# A Nanobody Against an LppA-like Lipoprotein: A Study in Side-Chain Recognition

Target, an LppA-like lipoprotein (possibly one domain of it): MSTPGPNDPLPVKARQDAQDWAQHMTEYMAQTAGVTLDPGSVEPFFSDCVGKHDEVREDGRYKLSYAVYSSAAREQHPEAVRKIRTMLEQQGFKIDGYREDIDGKVDTILDASQASSRYLVTVETTKGGLLAFSVRTPCLMPPTPTGAPH
Binder, the starting nanobody: QVQLVESGGGLVQAGGSLRLSCTASGRTPNIIAVAWFRQAPGKERDRVSAIYWISGRTWYHDSVKGRFTISRDNAKNTVYLQMNSLKPEDTAVYYCAALELFNFDDEEHYQYWGQGTQVTVSS

Predicted structure:
């Protein structure tokens, strides 16, 4: 029923915990699809949360974008993405965009989101023929420093 | 969907050691992390230690760092907490808990909990 307002508290997650989640999520998707990820291609990127007036808070809030690639052959991409789509739907994700390769003329693309939390997933064929797995977190707040009593 | 079974609690003298075990069954591929929590009478439940399934990264509360070691057995779906140099302050019910991959709550909430095992450290 309620939608978070702009001043609602942000979800709390340590940066390293967000990265552990992203690693597990992309591996889970790859296992679902029957493809292997290249661990050397992992690229985590932490960025600022920008408000609607381009403001940036200095309280440690962040977003994580995490990408990793598979060298699975392009002809495998439509089936791989169909399996991932089915799994994400079963886990309650909304499919925001979907396109399959038609005779090698278009790239395969899957965009999905978890509606209540705004976590985003993208799986797509790159121009180089790789299959890219990307996840993005919403704006998150790191926890209070561990040196303080709880 | 995931069941956690703890064992290994008991009565031990200060300075002694215990090893707690937590065995997971069910849909374990969805588990990102396993943690041990403890709750002493009149106190809030605190996270003691955690281990992340794929990365292997561990975490320890400052009050147990250097004394407790969390580990896992890859073949048995089992997580261990080795507790050394036990103090009376470590007396509590210890709970094993698991964090699911598809948990998108505002807070980090562990979805699956064991029944708890009592650890009592006598002087």
């Amino acid at each position: 029923m309620s939608t978070p307002g702009p001043n609602d508290p942000l979800p709390v997650k340590a940066r390293q915990d967000a990265q552990d989640w992203a690693q597990h999520m992309t591996e889970y998707m790859a296992q679902t699809a029957g493809v292997t990820l290249d661990p050397g291609s992992v690229e985590p990127f932490f960025s600022d949360c920008v408000g609607k007036h381009d403001e940036v808070r200095e309280d440690g809030r962040y977003k994580l974008s995490y990408a990793v690639y598979s060298s699975a052959a392009r002809e495998q991409h439509p089936e791989a993405v169909r399996k991932i789509r089915t799994m994400l739907e079963q886990q309650g994700f909304k499919i925001d965009g979907y396109r399959e390769d038609i005779d090698g003329k278009v790239d395969t693309i899957l965009d999905a989101s978890q509606a209540s939390s705004r976590y985003l997933v993208t799986v797509e064929t790159t121009k180089g023929g790789l299959l890219a797995f990307s996840v993005r977190t919403p704006c998150l707040m790191p926890p209070t420093p561990t040196g303080a009593p709880h | 969907q995931v069941q956690l079974v703890e064992s290994g609690g008991g009565l031990v003298q200060a300075g002694g050691s215990l090893r707690l075990s937590c065995t997971a069954s069910g849909r374990t591929p969805n588990i990102i992390a396993v943690a041990w929590f403890r709750q002493a009478p009149g106190k809030e439940r605190d996270r003691v230690s955690a281990i992340y399934w794929i990365s292997g990264r561990t975490w320890y509360h400052d009050s147990v760092k250097g004394r407790f070691t969390i580990s896992r057995d890859n073949a048995k779906n089992t997580v261990y907490l080795q507790m050394n140099s036990l103090k009376p302050e470590d007396t509590a019910v210890y709970y094993c808990a698991a964090l699911e991959l598809f948990n998108f709550d505002d807070e980090e909430h562990y979805q699956y909990w064991g029944q708890g095992t009592q650890v009592t450290v006598s002087s």

Numbering runs sequentially along each chain as shown and follows no antibody scheme. The target site is mostly helical. Asp17 and Asp20 give it an acidic edge; beside them lie Trp21, His24, Met25 and Tyr28, with Met87, Gln91 and Phe93 close by and Gln114, Ser117 and Tyr119 beyond.

The nanobody meets this surface with its three variable loops, the CDRs. In CDR2, Tyr52, Ser55 and Arg57 face the acidic edge. In CDR3, Leu101, Phe102 and Phe104 cover the greasy and aromatic part. CDR1 lies near Trp21, His24 and Tyr28.

Nothing here was measured in a laboratory: the structures are models, and each effect is called from a structure prediction model's own confidence in the interface. Each trial changes one binder residue in the running best, the strongest design so far by that prediction.

## Trial 1: Asn30Ser

The swap is Asn30Ser, in CDR1. Predicted effect on affinity: beneficial, by a plain margin. Asn30 hydrogen-bonds to the target's Tyr28, whereas Ser30 only grazes that ring. The gain therefore comes despite a lost bond, and the contacts do not explain it. One possibility is that the smaller side chain sits more easily beside the tyrosine. Ser30 enters the running best.

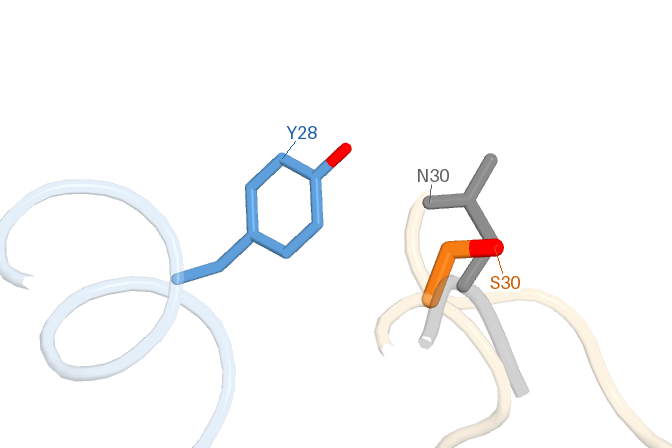
Close-up of Asn30Ser with the target's Tyr28; the old side chain is gray, the new one orange and the target's residues blue. Each close-up shows one of several predicted models, with close polar atoms joined by dashes; some don't hold up in repeat predictions, and the text doesn't count them.

## Trial 2: Ile32Leu

The swap is Ile32Leu, also in CDR1. My guess, from the model, is that it strengthens binding, again plainly. Both side chains pack against the target's Trp21 and His24, so the direct contacts look alike. Elsewhere, the binder's Leu101 loses its packing on Trp21, and the binder's Glu108 no longer sits close to the target's Asp17. Relief of that like-charge repulsion may contribute. Leu32 joins Ser30 in the running best.

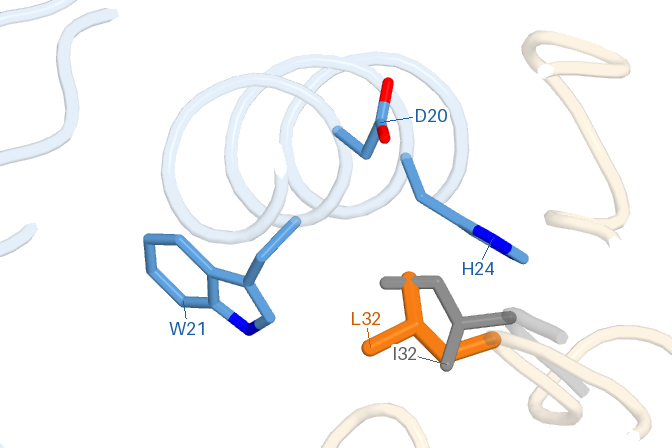
Close-up of Ile32Leu with the target's Asp20, Trp21 and His24.

## Trial 3: Phe102Ser

The swap is Phe102Ser, in CDR3. Logged as a prediction, affinity for the target is much worsened. Phe102 packs against Met25, Tyr28, Met87, Gln91 and Phe93 of the target. With serine there, the model can no longer place the residue with confidence, so no new contacts can be read. The likely reason is that a small polar side chain cannot fill a greasy space that suits an aromatic ring. The running best keeps Phe102.

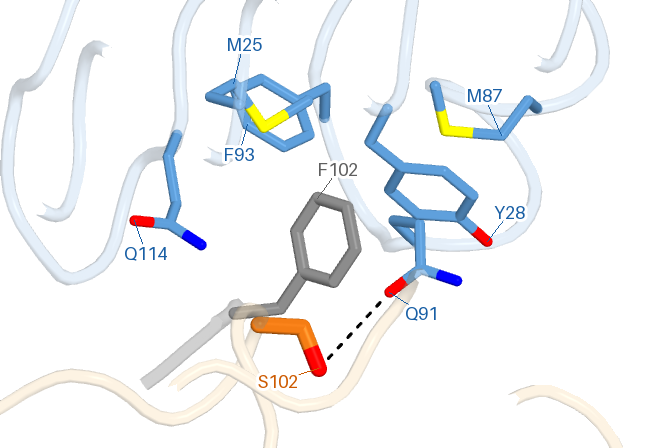
Close-up of Phe102Ser with the target's Met25, Tyr28, Met87, Gln91, Phe93 and Gln114.

## Trial 4: Trp53Arg

The swap is Trp53Arg, in CDR2. For this one, predicted binding to the target is plainly higher. Trp53 makes only a marginal contact with the target's His24, and Arg53 makes no steady contact at all. Little is given up, then, though the contacts do not show what is gained at this position. The one addition is nearby, where the binder's Ser30 now packs on Tyr28. Arg53 enters the running best, alongside Ser30 and Leu32.

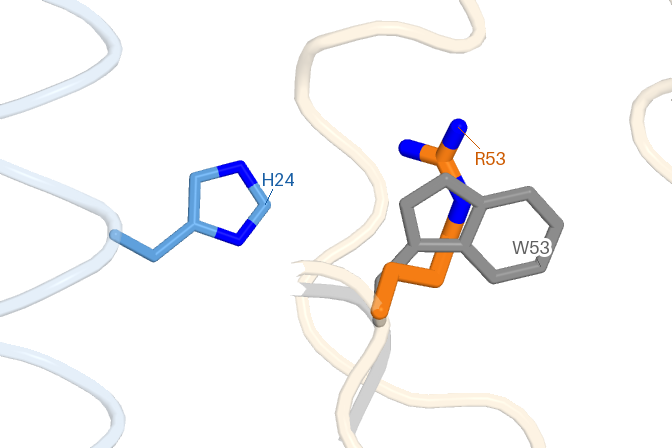
Close-up of Trp53Arg with the target's His24.

## Trial 5: Leu101Arg

The swap is Leu101Arg, in CDR3. It is flagged for a possible affinity loss, and the predicted loss is large. Leu101 packs on the target's His24, Met25 and Tyr28, while its backbone hydrogen-bonds to Trp21. The arginine version has no reliably modelled position. A charged side chain probably pays too much to be buried where leucine sat among largely nonpolar neighbors. Leu101 stays.

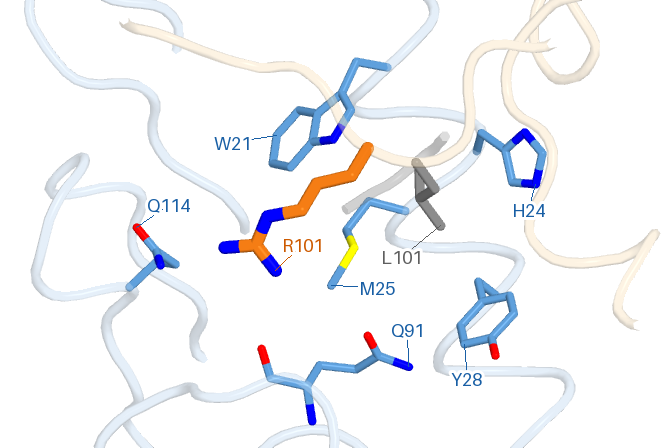
Close-up of Leu101Arg, the variant laid onto the earlier design's pose, with the target's Trp21, His24, Met25, Tyr28, Gln91 and Gln114.

## Trial 6: Leu32Ile

The swap is Leu32Ile, which restores the original CDR1 residue, now with Ser30 and Arg53 present. Predicted effect on affinity: strongly detrimental. Isoleucine still packs on the target's Trp21 and His24, and Leu101 regains its packing on Trp21. What disappears is the hydrogen bond from the backbone of the binder's Pro29 to His24. The two residues are equal in size and greasiness, so the difference probably lies in their branching and its effect on the loop. Leu32 stays.

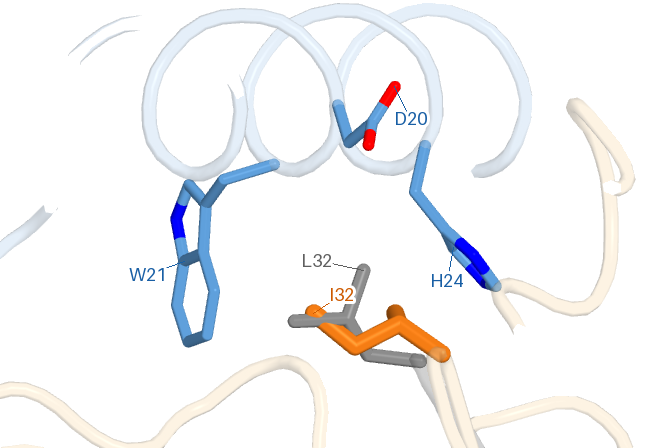
Close-up of Leu32Ile with the target's Asp20, Trp21 and His24.

## Trial 7: Leu101Phe

The swap is Leu101Phe. My guess, following the model, is that it weakens binding considerably. Phe101 keeps every contact Leu101 had, including the backbone bond to Trp21. The losses are among its neighbors: Ser30 leaves Tyr28, Arg57 no longer packs on Asp20, and Phe104 leaves Phe93. New backbone hydrogen bonds, from Phe102 to Gln114 and from Phe104 to Lys13, do not compensate. The bulkier ring may simply crowd the site. Leu101 stays.

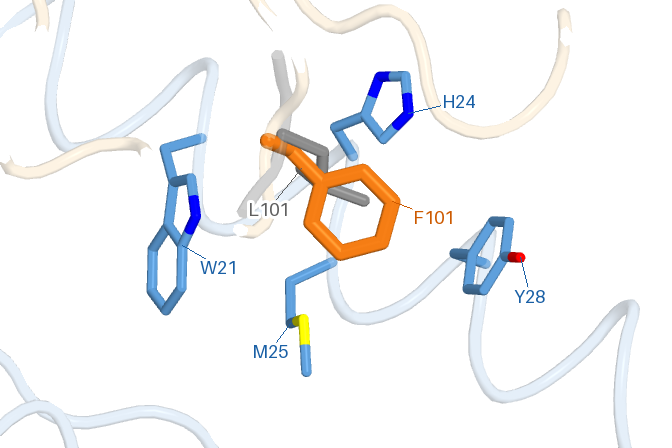
Close-up of Leu101Phe with the target's Trp21, His24, Met25 and Tyr28.

## Trial 8: Ser30Tyr

The swap is Ser30Tyr, in CDR1. Logged as a prediction, affinity for the target is worsened. Tyr30 looks richer locally, packing on Tyr28 and hydrogen-bonding to both Tyr28 and Gln91. Yet the whole pose shifts, and the binder's Phe104 loses its packing on Phe93, Gln114 and Ser117. The larger side chain may buy its own contacts at the expense of CDR3. Ser30 stays.

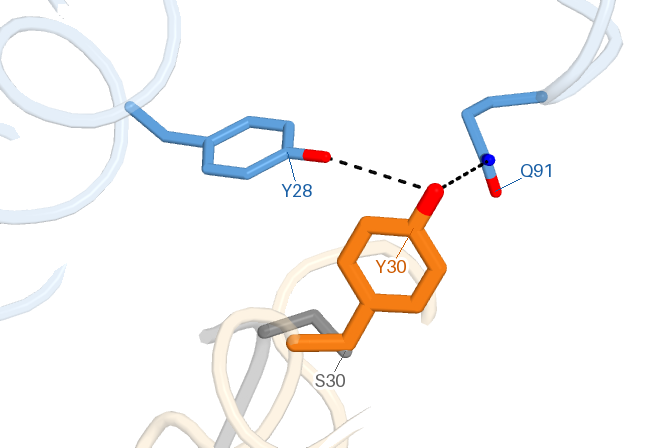
Close-up of Ser30Tyr with the target's Tyr28 and Gln91.

## Trial 9: Tyr52Arg

The swap is Tyr52Arg, in CDR2. For this one, predicted binding to the target is far lower. Tyr52 hydrogen-bonds to the target's Asp17 and packs on Asp17 and Asp20. Arg52 instead forms salt bridges with Asp111 and Glu124 and packs on Ile109, in a shifted pose. Arg57 loses its contacts with Asp20, and Leu32 its packing on Trp21. The positive charge appears to be drawn to other acids, away from the original site. Tyr52 stays.

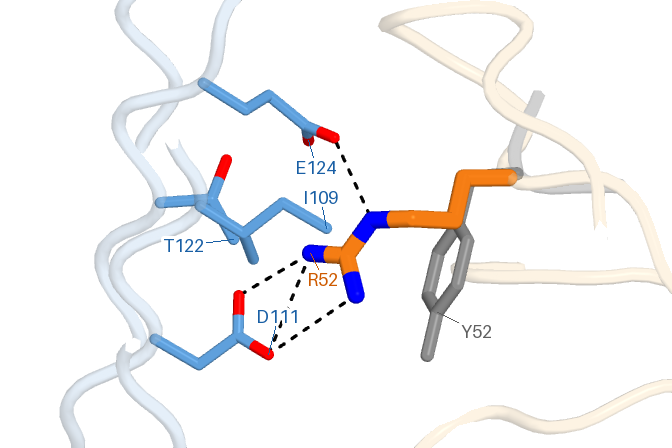
Close-up of Tyr52Arg, the old binder laid onto the new pose, with the target's Ile109, Asp111, Thr122 and Glu124.

## Trial 10: Ser55Asn

The swap is Ser55Asn, in CDR2. It is flagged for a possible affinity loss, plain in the prediction. Both residues hydrogen-bond to the target's Asp20, so the local bond is not what fails. Arg57 stops packing on Asp20, however, and Phe104 loses Phe93 and Gln114. Asparagine's extra bulk may disturb this close contact. Ser55 stays.

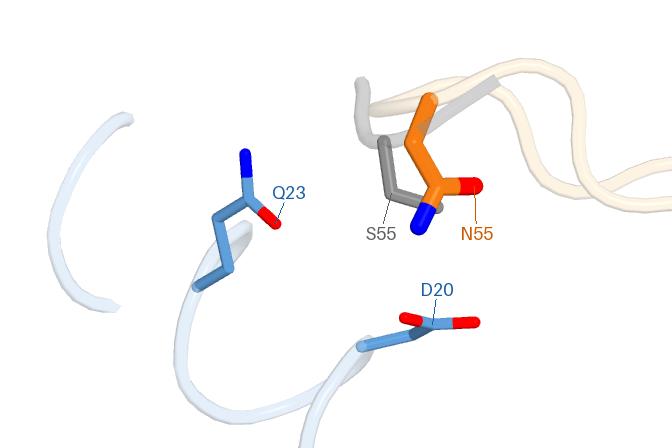
Close-up of Ser55Asn with the target's Asp20 and Gln23.

## Trial 11: Pro29Leu

The swap is Pro29Leu, in CDR1. Predicted effect on affinity: none to speak of. The backbone bond to the target's His24 and the packing on Tyr28 both survive, and Leu29 adds a contact with Gln31. Since the hydrogen bond belongs to the backbone, it seems not to depend on this side chain. With no gain to carry forward, the running best keeps Pro29.

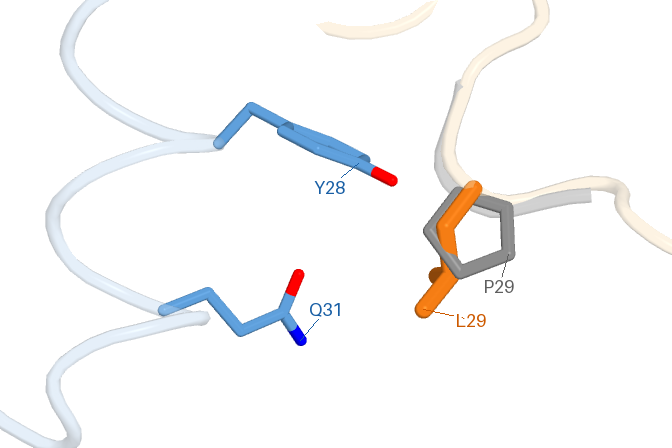
Close-up of Pro29Leu with the target's Tyr28 and Gln31.

## Trial 12: Arg57His

The swap is Arg57His, in CDR2. My guess, on the model's evidence, is that it weakens binding. Arg57 forms salt bridges with the target's Asp17 and Asp20 and packs on Gln16 and Asp20. His57 keeps the packing and hydrogen-bonds to Gln16 and Asp20, but the salt bridges are gone. Histidine is mostly uncharged at neutral pH, which probably makes it a poorer partner for two acids. Arg57 stays.

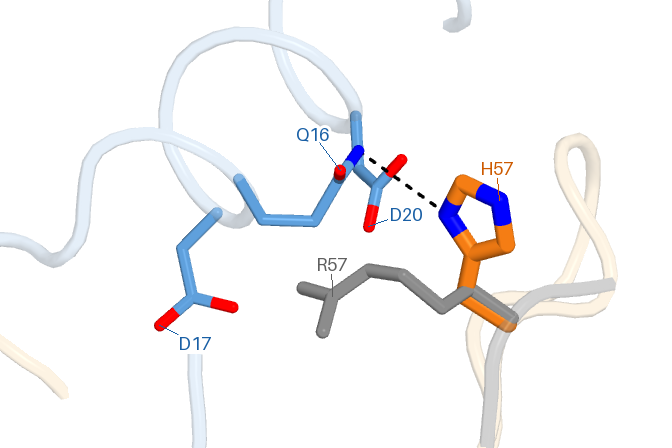
Close-up of Arg57His with the target's Gln16, Asp17 and Asp20.

## Trial 13: Arg57Lys

The swap is Arg57Lys, at the same position. Logged as a prediction, affinity for the target is much worsened. Lysine carries the same charge as arginine, yet Lys57 keeps only the packing on Gln16 and loses both salt bridges. Positive charge alone is apparently not enough here; arginine's larger, flatter head group may be needed to engage both aspartates. Arg57 stays.

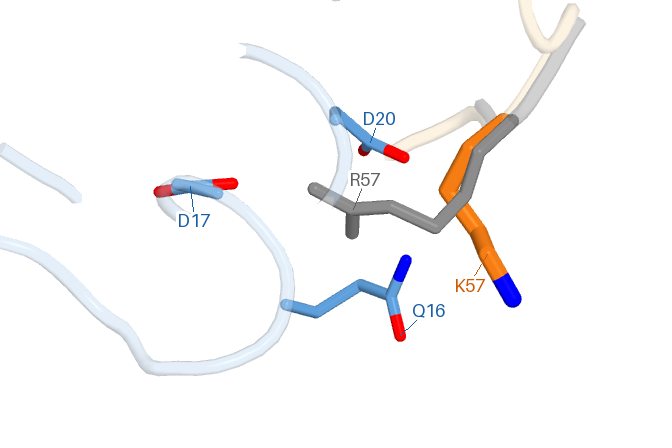
Close-up of Arg57Lys with the target's Gln16, Asp17 and Asp20.

## Trial 14: Phe102Tyr

The swap is Phe102Tyr, in CDR3. For this one, predicted binding to the target is far lower. Tyr102 keeps all the packing of Phe102 and adds a backbone hydrogen bond to Gln114. Meanwhile Phe104 leaves Phe93, Gln114 and Ser117. The added hydroxyl, a polar group in a greasy setting, may be what unsettles the loop. Phe102 stays.

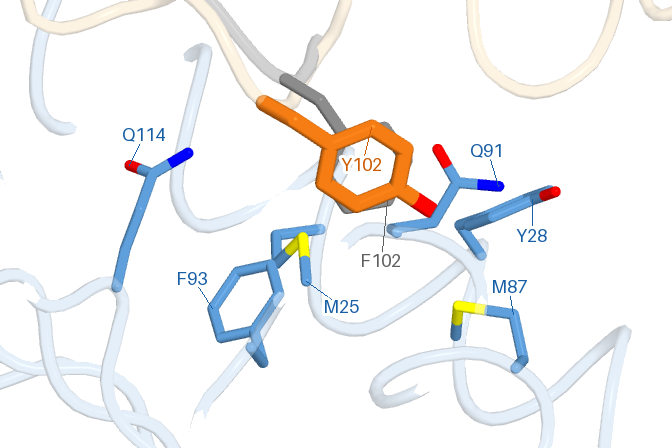
Close-up of Phe102Tyr with the target's Met25, Tyr28, Met87, Gln91, Phe93 and Gln114.

## Trial 15: Tyr52Asn

The swap is Tyr52Asn, in CDR2. It is flagged for a possible affinity loss, again a large one by prediction. Asn52 still packs on the target's Asp20 but loses the hydrogen bond to Asp17. The pose shifts, Arg57 no longer packs on Asp20, and Phe104 leaves Phe93 and Gln114. Asparagine is polar but probably too small to replace tyrosine's ring. Tyr52 stays.

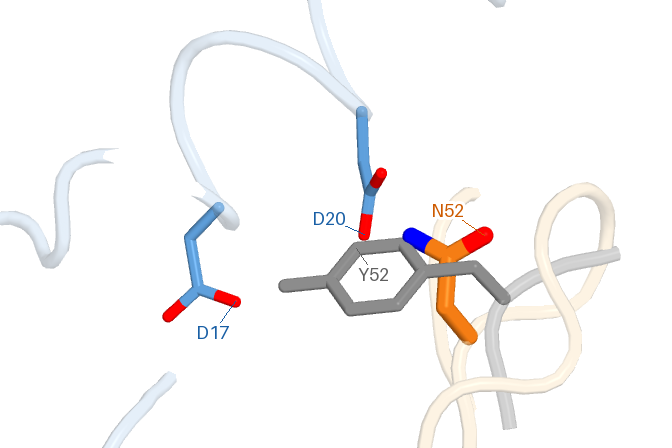
Close-up of Tyr52Asn with the target's Asp17 and Asp20.

## The best design

The overall best is the running best set in Trial 4, carrying Asn30Ser, Ile32Leu and Trp53Arg. It is predicted to be far better than the start, with a confidently modelled interface.

Final nanobody: QVQLVESGGGLVQAGGSLRLSCTASGRTPSILAVAWFRQAPGKERDRVSAIYRISGRTWYHDSVKGRFTISRDNAKNTVYLQMNSLKPEDTAVYYCAALELFNFDDEEHYQYWGQGTQVTVSS

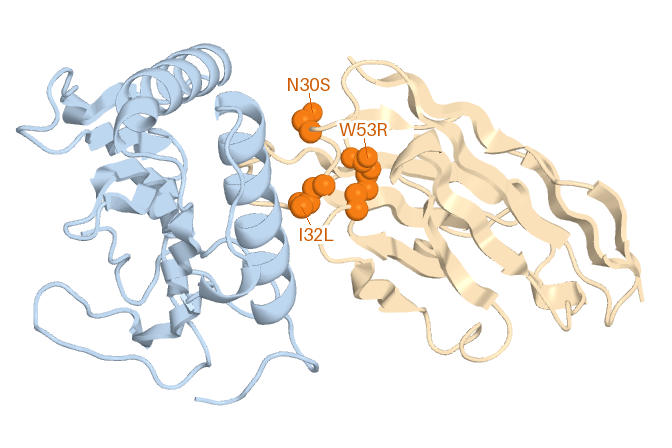
The whole final complex, target pale blue and binder pale orange, with the side chains that differ from the start shown as orange spheres.

## What this target wants from a binder

The predictions favor a binder that answers two neighboring surfaces at once. At the acidic edge, position 57 wants arginine: histidine and lysine both lose the salt bridges to Asp17 and Asp20. Position 52 wants tyrosine, since neither arginine nor asparagine keeps its bond to Asp17. Position 55 favors small serine over asparagine, although both reach Asp20.

On the greasy surface, position 102 wants phenylalanine; serine and even tyrosine fare far worse. Position 101 wants leucine, with arginine and phenylalanine both poorly tolerated. Phe104 was never changed, so its importance is only inferred, but its packing on Phe93 is lost in five of the variants predicted to be weaker.

In CDR1, position 32 favors leucine over isoleucine in both directions of the swap, and position 30 favors serine over asparagine and tyrosine. Position 29 tolerates proline or leucine. At position 53, arginine is favored over tryptophan for reasons the contacts leave open.

What to avoid is charge or added bulk at position 101, lost aromaticity at 52 or 102, and any swap judged only by its own new contacts. Several variants here gain hydrogen bonds and are still predicted to bind less well, often as neighboring loops lose their grip.